The nanobody covers a surface of its target, a MoaD/ThiS family protein from a Gammaproteobacteria bacterium, made largely of β-strands and their adjoining loops, with a short stretch of helix at one side. None of these designs has been made or assayed, and every structure and binding effect is a prediction.

Target sequence: MAVVILQSDFARRHTGGQTTLEVNASDYGSLLAVLDRRYPGLAVSLGVGMAVAIDGEIFPTPLLQAVGPDSEVHFLPVIGGG

Starting nanobody: QVQLQESGGGLVQAGGSLRLSCAASGNNFKSKAFGWYRQAPGKEREFVAAIGKSGNEIYADSVKGRFTISRDNAKNTVYLQMNSLKPEDTAVYYCASLVRGYWGQGTQVTVSS

Co-folded model of the target and the binder:
Amino acid sequence: MAVVILQSDFARRHTGGQTTLEVNASDYGSLLAVLDRRYPGLAVSLGVGMAVAIDGEIFPTPLLQAVGPDSEVHFLPVIGGG
Amino acid sequence: QVQLQESGGGLVQAGGSLRLSCAASGNNFKSKAFGWYRQAPGKEREFVAAIGKSGNEIYADSVKGRFTISRDNAKNTVYLQMNSLKPEDTAVYYCASLVRGYWGQGTQVTVSS
């Protein structure tokens, strides 16, 4: 299962404080769909002001990136709350 | 596992520059992404910059154009060059491996007016 890593303040607001999530998905779009089913509205929150690190590569807009069963996906908030 | 140690913080006047260093230990430095975060007193930790294994860089809007992240794979070291510093940049700066959220201990940067 791929592992999704979130910042703690984001996790407190959106996943009940869960900063590490395991997701069965084969690409970024499927990963967002799984997360949104688990936490309704999460895909929208993750789509605003975020860049993504997948397996050590950074994507400002990770549209069609593949995700493997050993992948680590970090969401990076590049736009501050103001 | 990765251990991270920041250095290079200090007191600097507004408009000045500092270069932070982050020495990483452990395996597979060149296959990992690294980032810098900062936390000012009474505020939540915020993202500053990150660099991928291929060397591509991304910045928070608040520092874009003033800060430059870089990496030296031969020295297992990540750098943050901070130019045109402002009092609002005053914070503890943390280096992070973007693998399971490993963090350094932080280095204090204080920008005086």

Residues are numbered sequentially along each chain, without an antibody numbering scheme. In the starting model, CDR2 lies along target residues D55 to I58, CDR3 meets the strand carrying E72, H74 and L76, and the framework reaches both the helix and the segment around V78. Mutations always refer to the binder, and each variant is built from and compared with the working design, the best one so far.

L98N alters a CDR3 leucine that rests against target H74 and L76 and hydrogen-bonds to H74 through its backbone. The variant is predicted to bind far worse, and the model cannot place it reliably. Asparagine is close to leucine in size but polar, which suggests that this patch needs a hydrophobic partner.

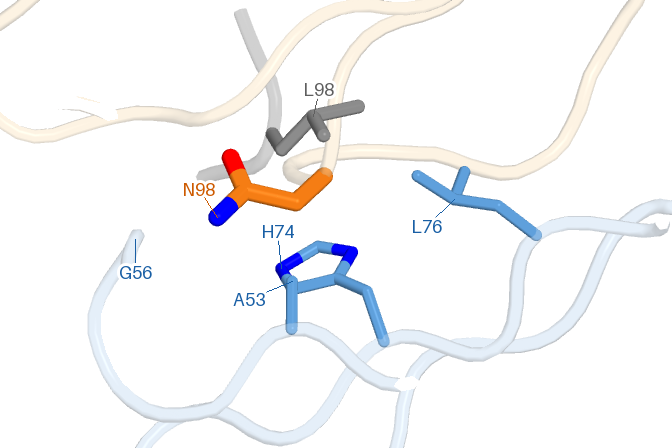
L98N beside target H74 and L76, with the old side chain in gray, the new one in orange and target residues in blue. The close-ups each come from a single predicted structure, whose polar contacts are dashed; the text counts only contacts that most of the models share.

L98S puts a small hydroxyl side chain in place of the same leucine on target H74 and L76. Computed binding drops sharply, again with no dependable pose. Serine could in principle keep the backbone hydrogen bond, so the missing nonpolar surface is the likelier cause.

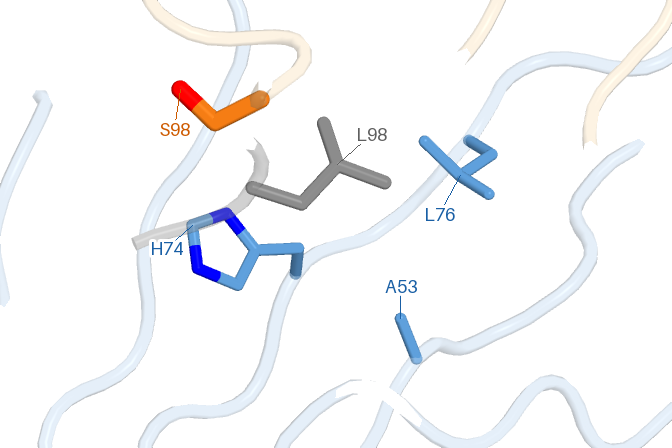
L98S near target A53, H74 and L76.

S31T+G52L changes a CDR1 serine that grazes target D55 and G56 and a CDR2 glycine that grazes target G56 and I58. The pair scores far below the working design, and its position on the target is uncertain. Leucine may crowd a place where the chains run close together, although the two mutations cannot be separated.

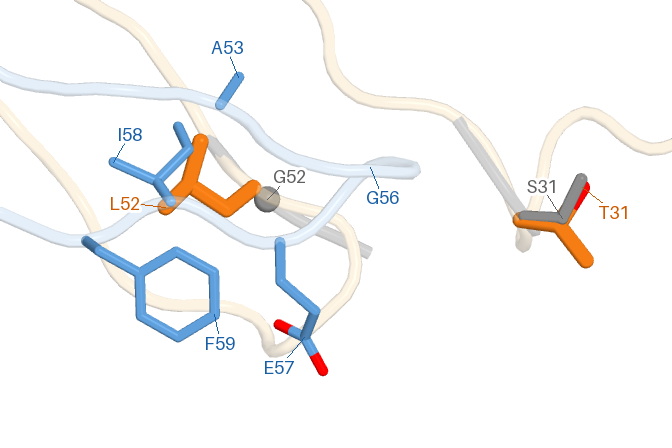
S31T+G52L overlaid on the working design's pose, near target G56, E57 and I58.

R100Y replaces a CDR3 arginine that lies against target E72 and hydrogen-bonds to it through the backbone. By the model, this variant is much less likely to bind. No reliable pose emerges, but a large, rigid phenol ring may fit poorly beside the acidic residue.

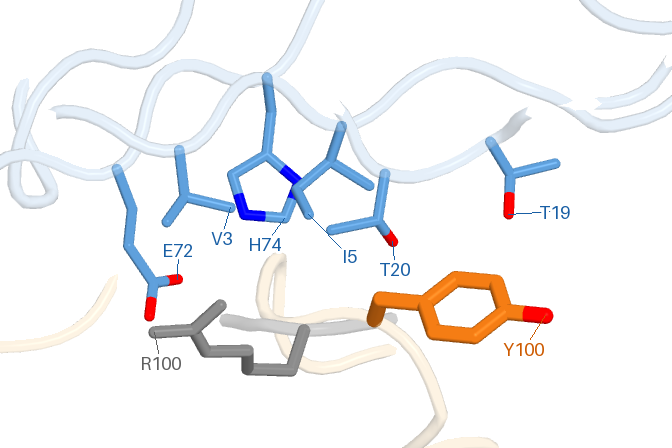
R100Y overlaid on the working design's pose, near target I5, E72 and H74.

E57T removes a negative charge from a CDR2 position with no stable target contact. Predicted affinity is essentially unchanged. Threonine is no more engaged than glutamate, which probably explains the tolerance, and the loss of packing between binder E44 and target D9 has no evident cost. The mutation is not adopted here.

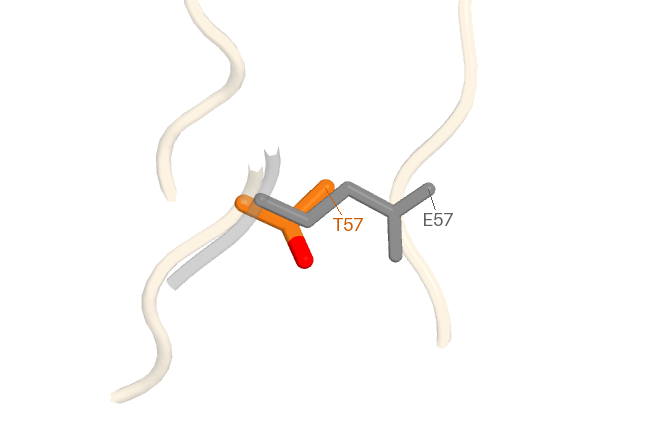
E57T, with no target residue close enough to be drawn.

G52N+L98E places polar side chains at the glycine beside target G56 and I58 and at the leucine on target H74 and L76. The variant is predicted to bind much worse and has no trustworthy pose. Glutamate on a hydrophobic patch would be costly, consistent with the earlier changes at 98, though asparagine may share the blame.

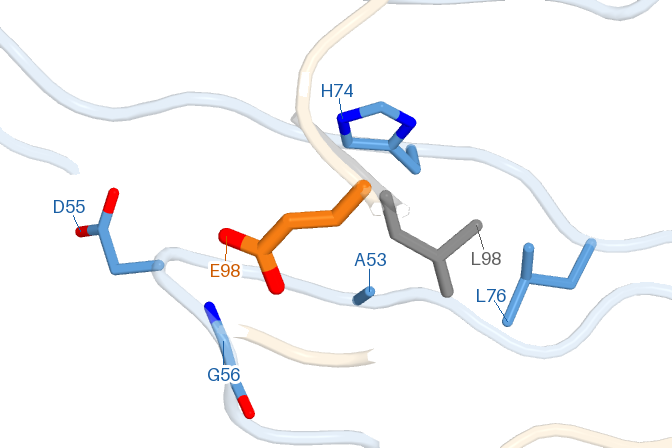
L98E, from G52N+L98E, overlaid on the working design's pose near target H74 and L76.

N56G+E57T+Y59F+V99K combines changes in CDR2 and CDR3. Binder N56 hydrogen-bonds to the backbone of target I58, binder E57 has no lasting contact, Y59 brushes target V78, and V99 brushes target E72 and H74. Computed binding goes up, and this becomes the working design.

The asparagine's hydrogen bond is gone, binder G56 and T57 only skim target I58, and F59 and K99 keep their predecessors' light contacts. Lysine may complement the charge of target E72, and glycine may relax the CDR2 turn, but no single mutation can be credited.

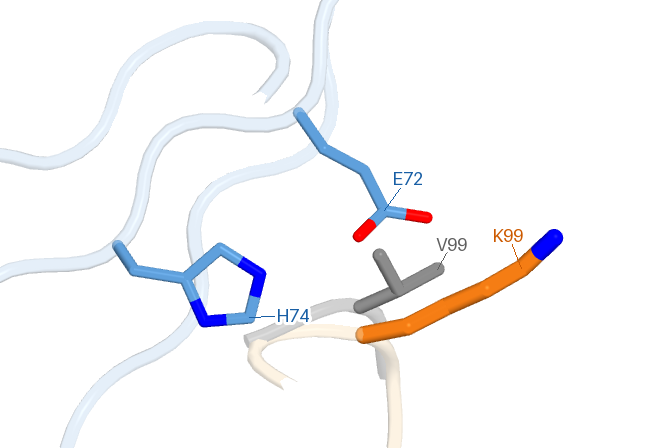
V99K, from the combined variant, beside target E72 and H74.

I58V+G101S shortens a CDR2 isoleucine nestled against target A51, I58, P60 and V78, and changes a CDR3 glycine with no persistent contact. The pair scores above the working design and is carried forward. Valine keeps only the packing with target A51 and I58, serine lightly meets target I5, E72 and H74, and binder D61 now leans on target I79. The nanobody may be settling a little differently, with either mutation responsible.

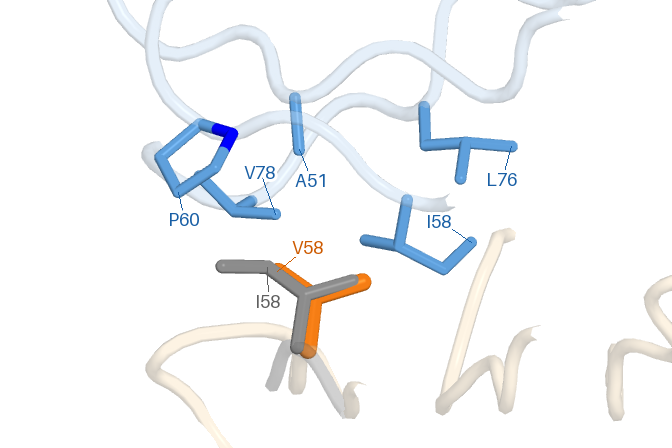
I58V among target A51, I58, P60 and V78.

K32I swaps a CDR1 lysine, in glancing contact with target G56, for a branched hydrophobic residue. Predicted affinity is higher, and the mutation is kept. Isoleucine makes no consistent contact with the target, so the interface does not explain the gain; an effect on the shape of CDR1 is one possibility.

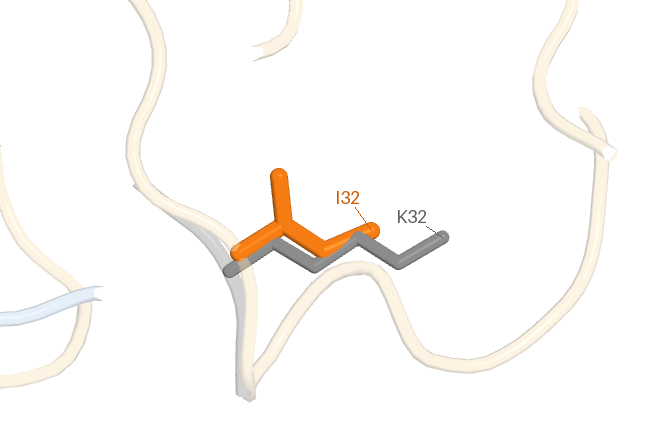
K32I, with no target residue near enough to be shown.

S31Y+K53S changes the serine that grazes target D55 and G56, together with a well-connected CDR2 lysine. K53 hydrogen-bonds to the backbone of target D55, pairs backbone to backbone with target G56, and lies across target G56 and E57. The variant is less likely to bind, by the model.

S53 retains the backbone pairing and adds a hydrogen bond to the backbone of target G56, but loses the packing and the bond to D55. Y31 remains peripheral. The loss of lysine's reach and charge on this acidic loop is a plausible cause, though it is not isolated.

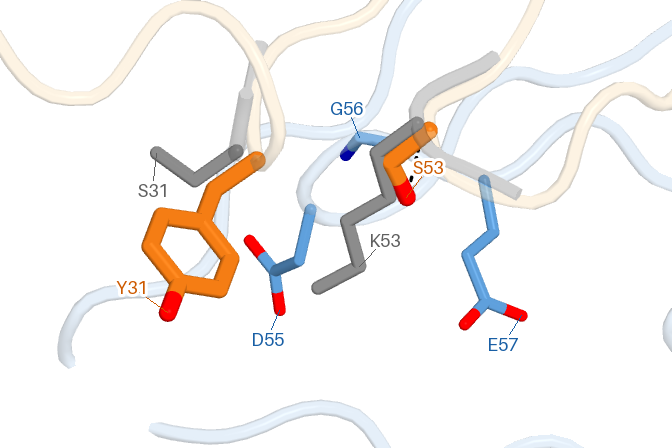
S31Y+K53S beside target D55, G56 and E57.

K30S removes another CDR1 lysine, one with no regular target contact. The variant scores level with the working design, which stays as it is. Serine also stays clear of the target, so the side chain here seems to matter little.

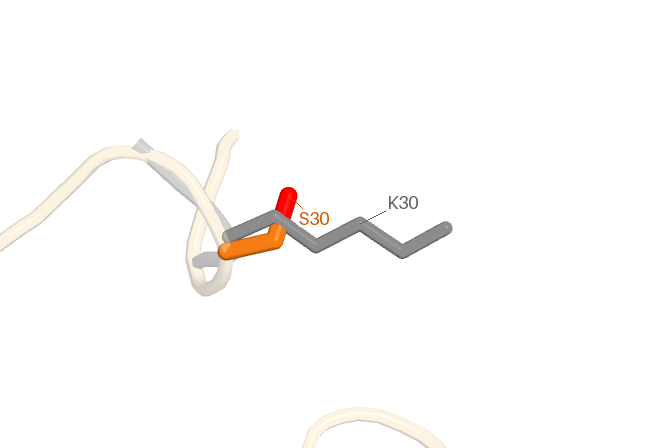
K30S, with no target residue within drawing range.

R100H changes the CDR3 arginine, whose remaining contact is its backbone hydrogen bond to target E72. The variant is predicted to bind better and becomes the working design. Histidine keeps that bond and adds no contact, leaving the gain unexplained. Its compact, polar ring may fit where tyrosine's larger one does not, although tyrosine was tried in an earlier background.

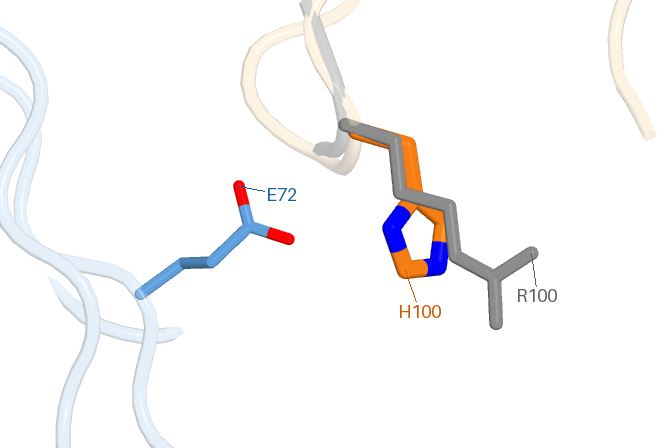
R100H beside target E72.

S54I+F59A replaces a CDR2 serine hydrogen-bonded to target E57 and the phenylalanine that brushes target V78. Computed binding goes down. Isoleucine cannot form the serine's bond and only skims the glutamate, while alanine keeps a faint contact with V78. The lost bond is the visible change, but removing the aromatic ring could also unsettle the nanobody.

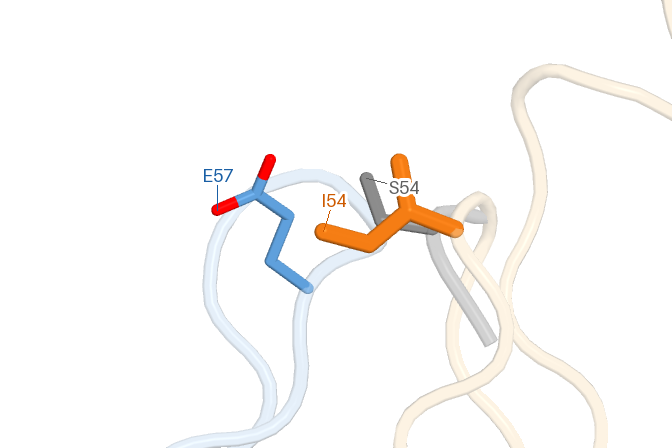
S54I, from S54I+F59A, beside target E57.

G52A+G56P substitutes two CDR2 glycines, the first lightly touching target G56 and I58 and the second only target I58. Predicted affinity is far lower. Alanine now presses against target E57 and I58, while proline stays at the margin. Both restrict the backbone more than glycine does, so the loop may be strained, crowded or both.

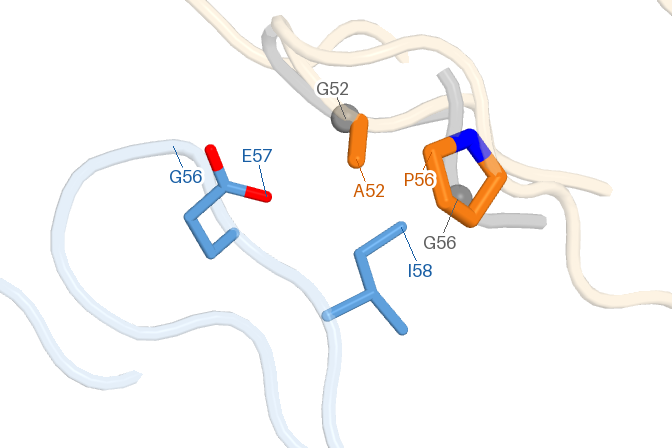
G52A+G56P near target G56, E57 and I58.

G52S changes only the glycine that grazes target G56 and I58. It scores below the working design. Like alanine, serine adds packing against target E57 and I58, so more contact is not necessarily helpful. This isolated result suggests that position 52 has little room for a side chain, which fits every other variant altering it.

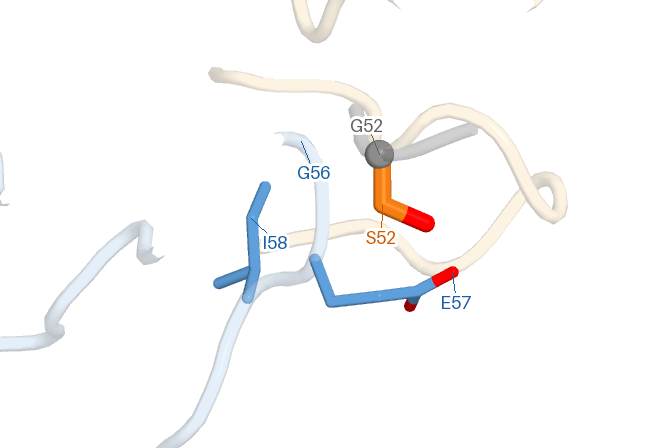
G52S against target G56, E57 and I58.

S54V+G56K+V58R+L98P changes the serine bonded to target E57, the glycine skimming target I58, the valine on target A51 and I58, and the leucine on target H74 and L76. The model rates it far less likely to bind and finds no convincing pose. Arginine brings charge to a nonpolar patch, and proline lacks a backbone NH and leucine's reach, but individual effects cannot be assigned.

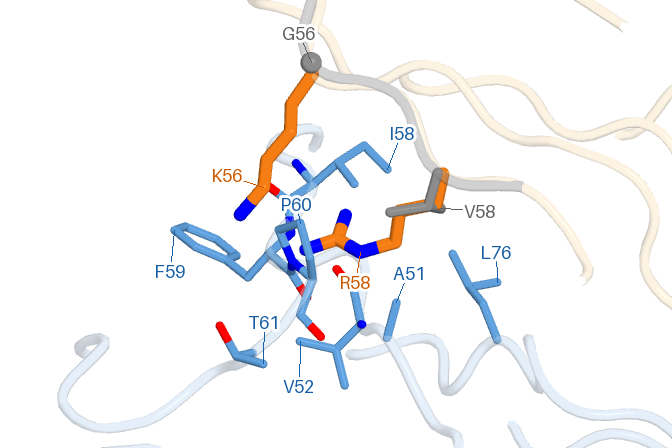
G56K and V58R, from the combined variant, overlaid on the working design's pose near target A51, I58 and P60.

S31G+A50L+G52R+K99R alters residues with only light contacts: S31 with target D55 and G56, A50 with target I58 and L76, G52 with target G56 and I58, and K99 with target E72 and H74. Computed binding falls steeply, and the pose is unresolved. Leucine and arginine at 50 and 52 probably overfill a tight space, though the other mutations may contribute.

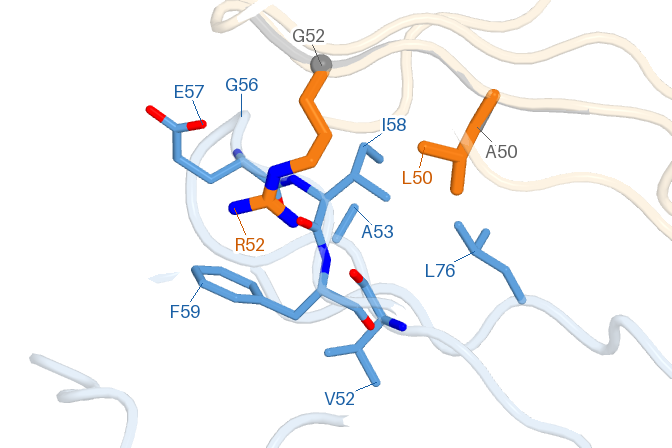
A50L and G52R, from the combined variant, overlaid on the working design's pose near target E57, I58 and L76.

The best design overall carries K32I+N56G+E57T+I58V+Y59F+V99K+R100H+G101S. It is predicted to bind far better than the starting nanobody, and its interface is modelled with confidence.

Final nanobody: QVQLQESGGGLVQAGGSLRLSCAASGNNFKSIAFGWYRQAPGKEREFVAAIGKSGGTVFADSVKGRFTISRDNAKNTVYLQMNSLKPEDTAVYYCASLKHSYWGQGTQVTVSS

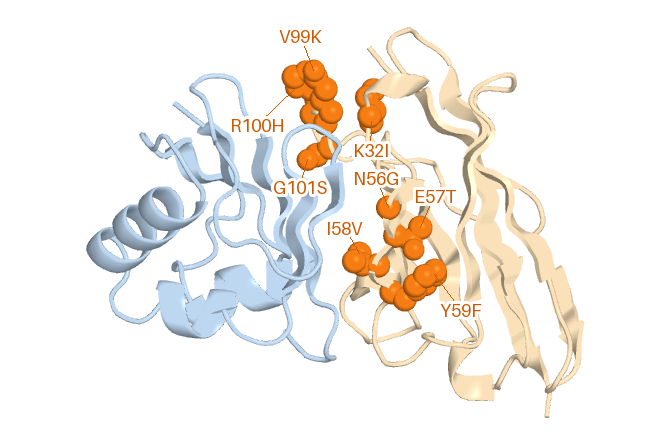
The final complex, with the target in pale blue, the binder in pale orange and side chains that differ from the start as orange spheres.

On this target, the predictions favor hydrophobic side chains over the nonpolar patches: binder L98 on target H74 and L76, and a compact V58 on target A51 and I58. Along the acidic loop they favor keeping the long, basic K53 at target D55 to E57 and the hydrogen-bonding S54 at target E57, though each was changed only in combination. Histidine is preferred at binder position 100, where the backbone bonds to target E72.

Several binder contacts were never varied, so their preferences are untested. F47 covers target L76, P77 and V78, A33 sits on target G56, D61 pairs with the backbone of target V78, and E44 forms a salt bridge with target R12.

The predictions argue against polar residues at binder position 98, tyrosine at 100 and any of the side chains tried at 52, where glycine appears to leave the room that the target's strand needs.